A tryptophan sits exposed near the start of the target chain, and the binding site was built around it. Close by lay a tyrosine and a run of acidic residues, so the surface offered grease and negative charge side by side. The target was human Atherin, perhaps only one domain of it, and the binder was a nanobody, which reaches its target mostly through three loops: CDR1, CDR2 and CDR3. Residues are numbered sequentially along each chain, not by an antibody scheme.

Target sequence: SPVEWTVMDVVEYFTEAGFPEQATAFQEQEIDGKSLLLMQRTDVLTGLSIRLGPALKIYEHHIKVLQQG
Starting binder: QVQLVETGGGLVQAGGSLRLSCAASGRDFEFLLIAWFRQAPGTEREFVALIKLFGGTEYADSVKGRFVISRDNDKNMAYLQMNSLKSEDTAIYYCGARALGSEYSGDLRTDAEYWGQGTQVTVSS

No measured affinities support anything below: the structures and the outcomes alike were computed.

In the starting model, binder F31 (CDR1) rested against target W5 and L66. Binder F54 (CDR2) lay among target Y13, E16, A17 and H62, and binder L100 (CDR3) touched W5, D9, E12 and Y13. Two positive residues faced acidic ones: K52 (CDR2) paired with E16, and R98 (CDR3) with E12. Each mutant below was built on the best design so far, called the baseline. An edit was carried forward only when its mutant was predicted to beat that baseline.

With D28S/F54Q, the binder was predicted to rank far below the baseline. D28, in CDR1, had no steady contact to lose. F54, in CDR2, had contacts with Y13, E16, A17 and H62. The model could not place either new side chain reliably. Glutamine is polar where phenylalanine was greasy and aromatic, which probably suited this pocket poorly, though the two edits were never separated.

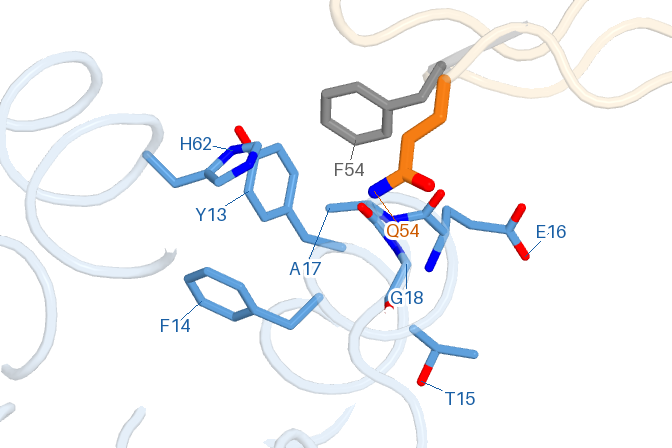
Close-up of F54Q laid onto the earlier design's pose, with the old side chain gray, the new one orange and target residues including Y13, E16, A17 and H62 blue. Dashes in these pictures mark polar contacts in a single prediction; the description keeps to bonds found in a majority of the models.

Mutant K52R/E58K; the target binding was predicted to be diminished. Both edits were in CDR2. R52 kept the contact and the salt bridge K52 had made with E16, and position 58 had no steady contact before or after. Nearby, F31 gained P2 and L53 gained E16, while L100 lost D9. These small shifts did not clearly explain the drop, and neither edit could be blamed alone.

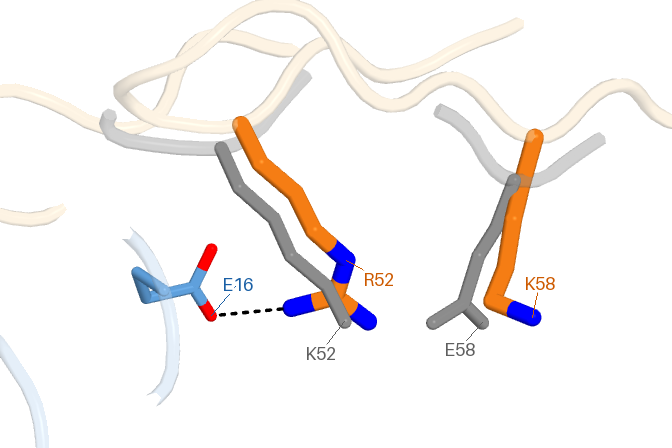
Close-up of K52R and E58K, with target residue E16 drawn.

Once F31I/G101Q was introduced, the interaction between this binder and the target was expected to weaken greatly. F31 had lain against W5 and L66, while G101, in CDR3, had only brushed E4, W5 and D9. Neither replacement could be placed with confidence. Isoleucine is greasy but lacks an aromatic ring, a possible loss beside a tryptophan. The larger, polar glutamine may also have contributed.

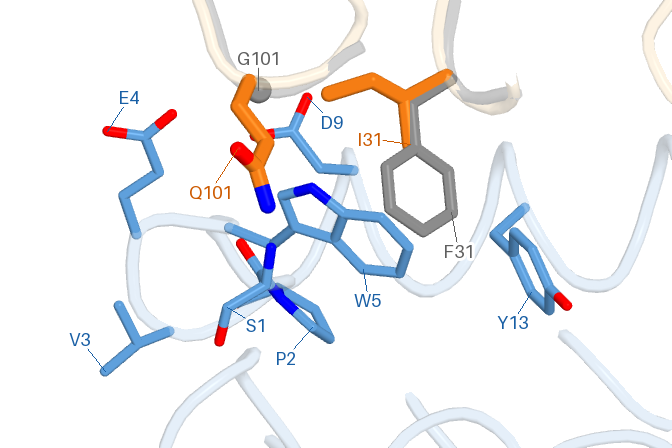
Close-up of F31I and G101Q laid onto the earlier design's pose, with target residues including E4, W5, D9 and Y13 drawn.

L53M/E103S in the binder: likely a better binder than the baseline. L53, in CDR2, had made only a glancing contact with Y13; M53 lay firmly against both Y13 and E16. Methionine's longer, flexible side chain may have let it cover more of the surface. Position 103, in CDR3, had no steady contact either way, so the contacts pointed to M53 without ruling out a part for S103. Both edits were carried forward into the new baseline.

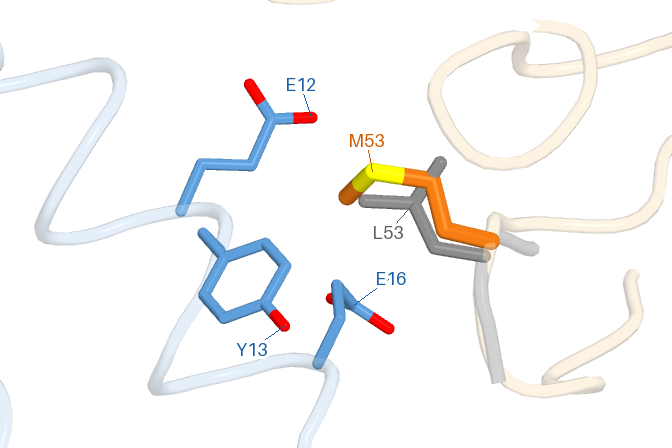
Close-up of L53M, with target residues E12, Y13 and E16 drawn.

The binder bearing F31Y/F54E was predicted to stick to the target far worse than the baseline. In this baseline F31 touched Y13 as well as W5 and L66, and F54 still sat among Y13, E16, A17 and H62. Neither Y31 nor E54 had a dependable position in the model. Glutamate put a negative charge near E16, where repulsion was likely. Tyrosine was the gentler change, but its own effect stayed unknown.

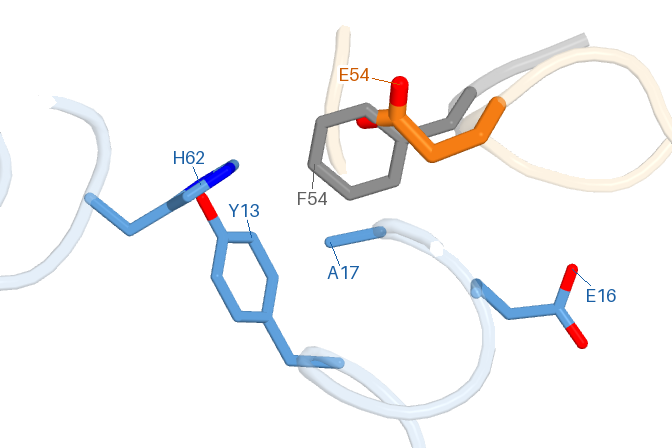
Close-up of F54E, with target residues Y13, E16, A17 and H62 drawn.

Relative to the baseline, F31V/R98D was predicted to weaken the association with the target by a wide margin. F31 had touched W5, Y13 and L66, and R98 had formed a salt bridge with E12. Neither new residue was placed reliably. The aspartate reversed the charge facing E12, so attraction probably gave way to repulsion. Valine was also smaller than phenylalanine, and the pair cannot be untangled.

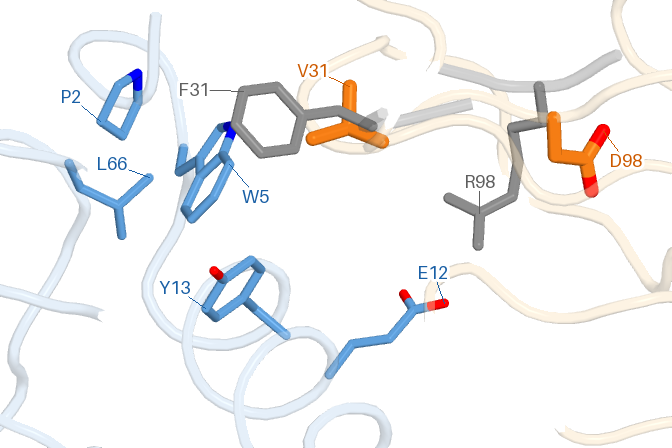
Close-up of F31V and R98D, with target residues P2, W5, E12, Y13 and L66 drawn.

With K52R/S105R, the binder was predicted to rank alongside the baseline. R52 again kept the contact and salt bridge with E16. Position 105, in CDR3, had no steady contact before or after. Lysine and arginine are both long and positively charged, which probably made them interchangeable here. A tie did not replace the baseline, so K52 and S105 stayed.

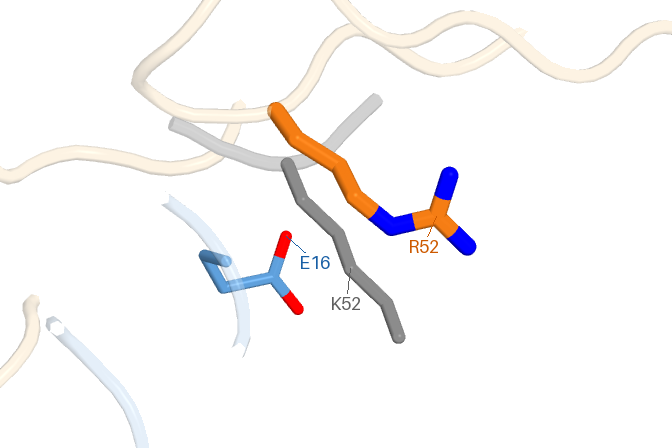
Close-up of K52R, with target residue E16 drawn.

Mutant L33R/A99G/L108P; the target binding was predicted to be enhanced. L33, in CDR1, had only grazed E12, whereas R33 lay against E12 and E16 and formed salt bridges with both. A positive side chain between two acids offers an obvious attraction, and that was the likeliest reason for the gain. Elsewhere, the backbones of M53 and G101 gained hydrogen bonds to E16 and D9, while K52 lost its salt bridge with E16 but stayed in contact. Positions 99 and 108, both in CDR3, touched nothing steadily, yet their share was not tested apart. All three edits joined the baseline.

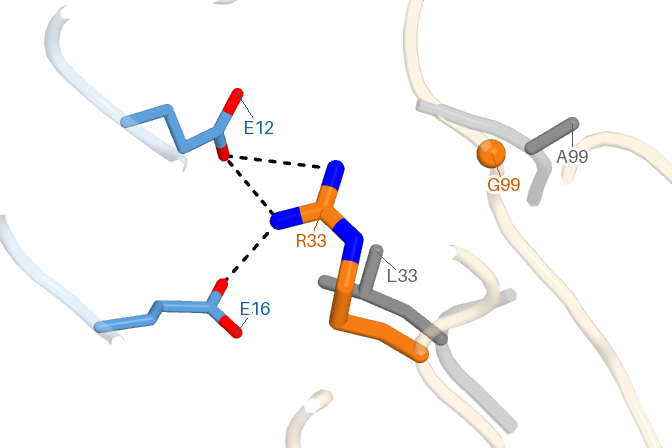
Close-up of L33R and A99G, with target residues E12 and E16 drawn.

Once R33K/L100M/G101S was introduced, the interaction between this binder and the target was expected to weaken greatly. K33 kept a salt bridge with E12 but lost E16. M100 kept all of L100's neighbors: W5, D9, E12 and Y13. S101 gave up the backbone hydrogen bond to D9 and touched E4 instead. Lysine has a smaller charged group than arginine, which may be why it served one acid rather than two. Still, the contact losses looked modest for so large a predicted drop.

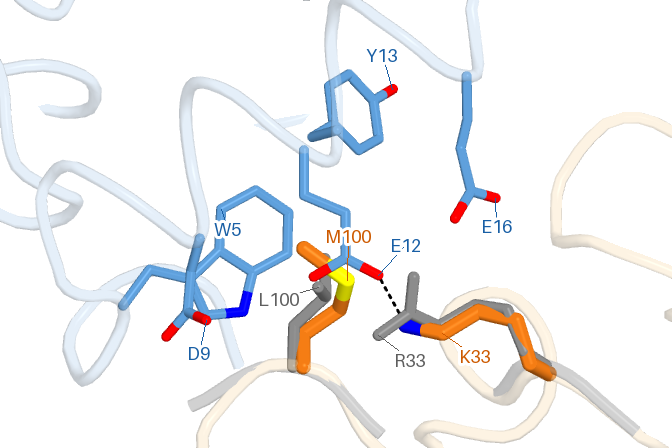
Close-up of L100M and R33K, with target residues W5, D9, E12, Y13 and E16 drawn.

K52G/M53L in the binder: likely a poorer binder than the baseline. G52 kept only a faint contact with E16. L53 held on to E16, including the hydrogen bond from its backbone, but lost Y13. R33, though unedited, no longer lay closely against E16. Glycine has no side chain to reach out with, which probably cost some of the contact at E16. How much each edit mattered was left open.

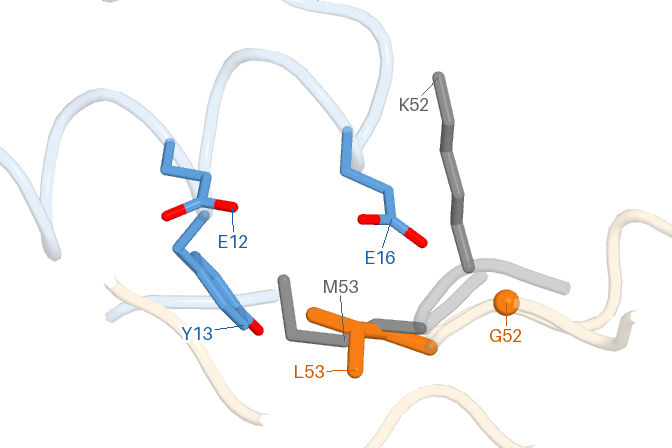
Close-up of M53L and K52G, with target residues E12, Y13 and E16 drawn.

The binder bearing F54D/S102E was predicted to stick to the target far worse than the baseline. F54 had its full set of neighbors, Y13, E16, A17 and H62, while S102, in CDR3, had only skimmed D9. The model gave no trustworthy position for either new side chain. Both edits added negative charge near acidic target residues, so repulsion was a reasonable suspicion, along with the loss of the phenylalanine.

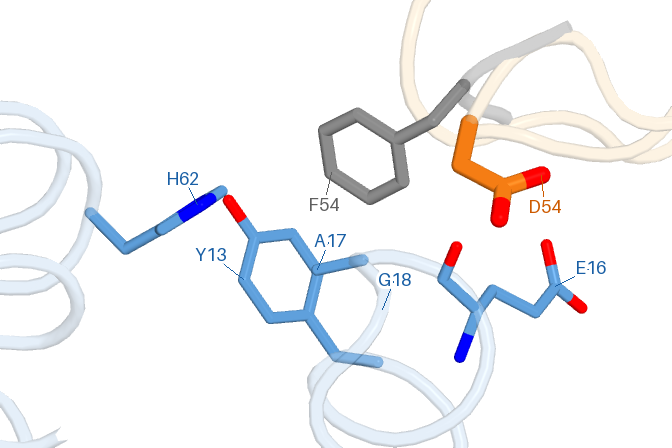
Close-up of F54D laid onto the earlier design's pose, with target residues including Y13, E16, A17 and H62 drawn.

Relative to the baseline, R33K/F54Y was predicted to weaken the association with the target severely. On contacts alone this was a puzzle. K33 kept its contacts and salt bridges with E12 and E16. Y54 kept all four of F54's neighbors and added hydrogen bonds to Y13 and H62. Nothing in the modelled interface accounted for the drop. The lesson was caution: a longer list of contacts did not guarantee a better predicted binder.

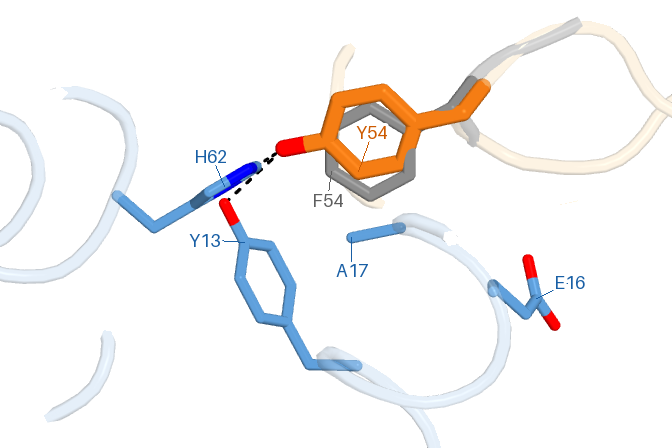
Close-up of F54Y, with target residues Y13, E16, A17 and H62 drawn.

With F31D/M53F/L100K, the binder was predicted to rank far below the baseline. The edits fell in all three loops. F31 had touched W5, Y13 and L66; M53 had covered Y13 and E16; L100 had reached W5, D9, E12 and Y13. None of the replacements could be placed with confidence. Two greasy residues had become charged, which probably disfavored the contacts with W5 and Y13. M53F could not be judged in such company.

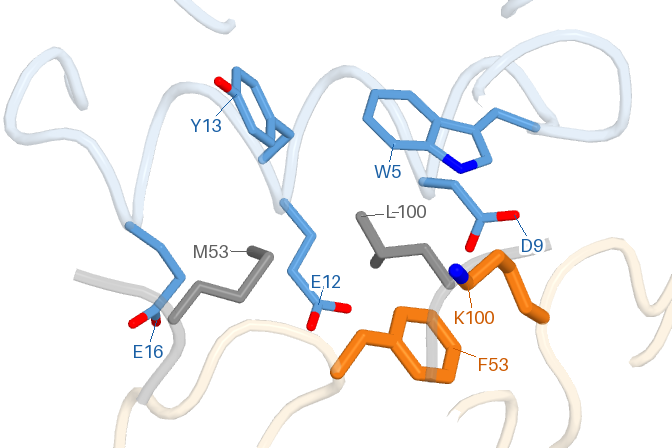
Close-up of L100K and M53F, with target residues W5, D9, E12, Y13 and E16 drawn.

Mutant F31V/F54R/L100K; the target binding was predicted to be greatly diminished. All three main greasy residues of the interface were replaced at once, and none of the newcomers had a reliable position. Positive charge might look attractive near so many acids, but here it came at the cost of greasy contacts with W5, Y13 and A17, which a charged group was unlikely to replace. The three effects remained entangled.

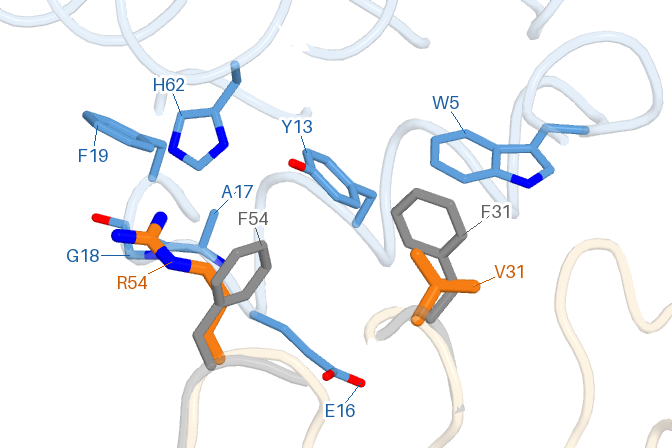
Close-up of F54R and F31V laid onto the earlier design's pose, with target residues including W5, Y13, E16, A17 and H62 drawn.

Once K52R/M53L/R98Q was introduced, the interaction between this binder and the target was expected to weaken. R52 stayed against E16, and L53 kept M53's contacts with Y13 and E16 as well as the backbone hydrogen bond. Q98 lost the salt bridge with E12, as expected of an uncharged side chain. R33 also lost its close contact with E12 and E16, although it had not been edited. The weakened hold on the acids was a plausible cause, not a proven one.

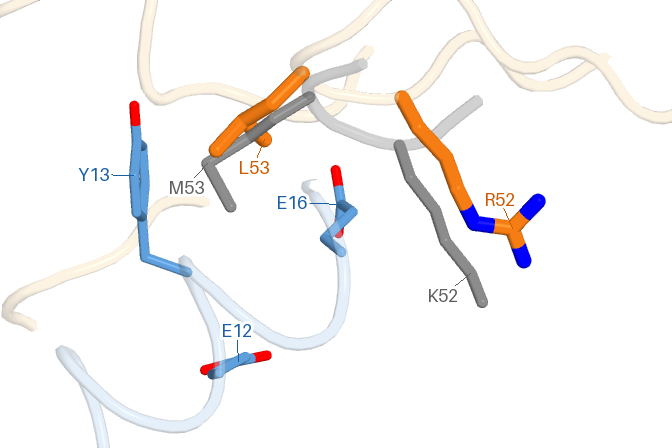
Close-up of M53L and K52R, with target residues E12, Y13 and E16 drawn.

F31L/R98E/G101A in the binder: likely a far poorer binder than the baseline. L31 kept W5 and Y13 but lost L66. E98 made no steady contact, where R98 had paired with E12. A101 no longer made the backbone hydrogen bond to D9 and only skirted W5 and D9. Glutamate facing glutamate probably repelled, though three changes at once left the blame shared.

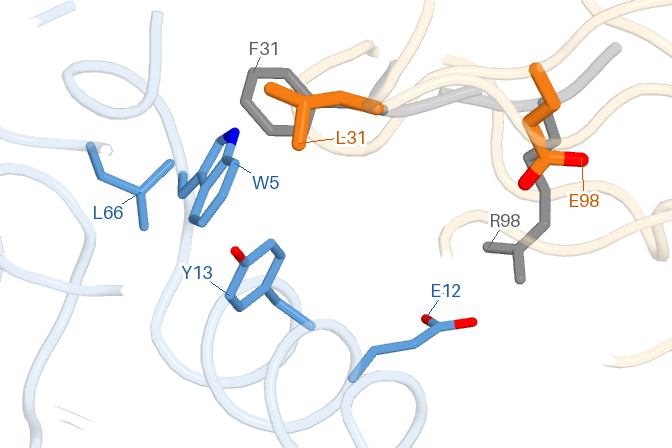
Close-up of F31L and R98E, with target residues W5, E12, Y13 and L66 drawn.

The binder bearing D28N/F31L/L100Y was predicted to stick to the target far worse than the baseline. In this baseline the side chain of D28 made a hydrogen bond to the backbone of S1. F31 and L100 held their usual greasy contacts around W5 and Y13. None of the three new residues was placed dependably. Tyrosine is bulkier and more polar than leucine, so it may have fitted poorly, but no edit was tested alone.

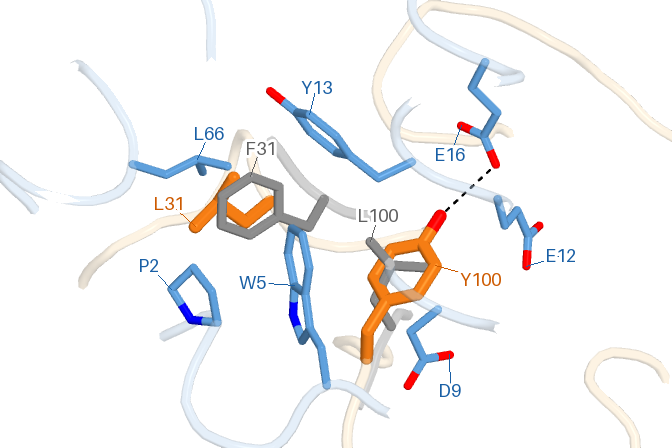
Close-up of L100Y and F31L, with target residues including W5, D9, E12, Y13 and L66 drawn.

Relative to the baseline, R98Y/G101N was not predicted to alter the association with the target. Y98 lost the salt bridge with E12, and N101 swapped the backbone hydrogen bond to D9 for a light touch on D9 and E12. Two polar contacts vanished at no predicted cost. R33 also pairs with E12 in the baseline, which may have made R98 partly redundant. The baseline stood.

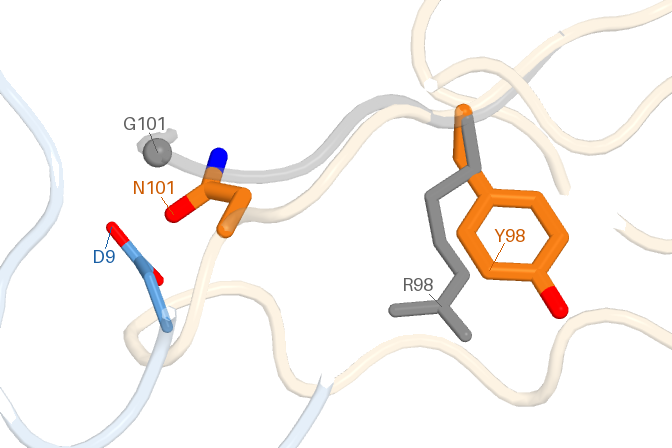
Close-up of G101N and R98Y, with the old binder laid onto the new pose and target residue D9 drawn.

The best design overall was therefore the baseline carrying L53M/E103S and L33R/A99G/L108P, predicted to bind better than the start. Its modelled interface deserved moderate confidence.

Final binder: QVQLVETGGGLVQAGGSLRLSCAASGRDFEFLRIAWFRQAPGTEREFVALIKMFGGTEYADSVKGRFVISRDNDKNMAYLQMNSLKSEDTAIYYCGARGLGSSYSGDPRTDAEYWGQGTQVTVSS

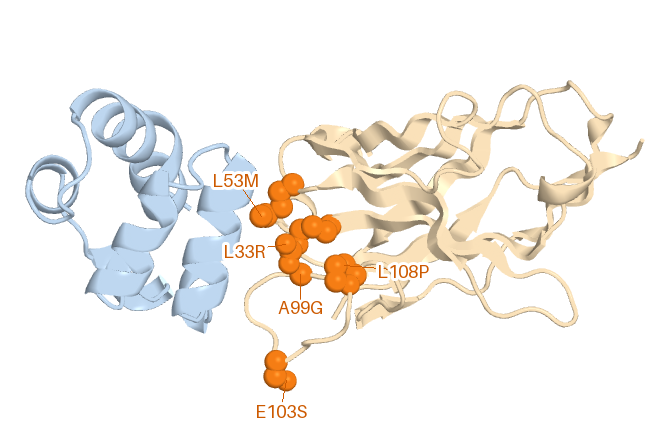
The whole final complex, with the target pale blue, the binder pale orange and the side chains that differ from the start shown as orange spheres.

What, then, did this target want from a binder? The predictions favored a greasy core ringed by positive charge. At the core, they favored phenylalanine at 31, against W5, Y13 and L66; phenylalanine at 54, among Y13, E16, A17 and H62; and leucine at 100, between W5 and Y13. Every mutant that changed one of these was predicted to be far worse, even with close relatives such as tyrosine at 54 or methionine at 100. Each also carried other edits, so the cost of any single swap remains uncertain.

Around the core, arginine at 33 was favored, facing E12 and E16. Lysine there appeared only in much poorer mutants, always with company. At 52, a long positive side chain suited E16, and lysine and arginine looked equivalent in one mutant. Methionine was favored at 53; leucine came back only in weaker combinations. D28 was best left alone, since both mutants that changed it fell far, though never by that edit alone.

Positions 98 and 101 looked more forgiving: tyrosine and asparagine together were tolerated, despite the lost salt bridge and hydrogen bond. That freedom did not clearly extend to acids. Aspartate or glutamate at 31, 54, 98 or 102 appeared only in mutants predicted to be far worse, as simple repulsion from an acidic surface would suggest. The predictions favored keeping the greasy core intact, placing positive charge opposite E12 and E16, and avoiding new negative charge at the interface.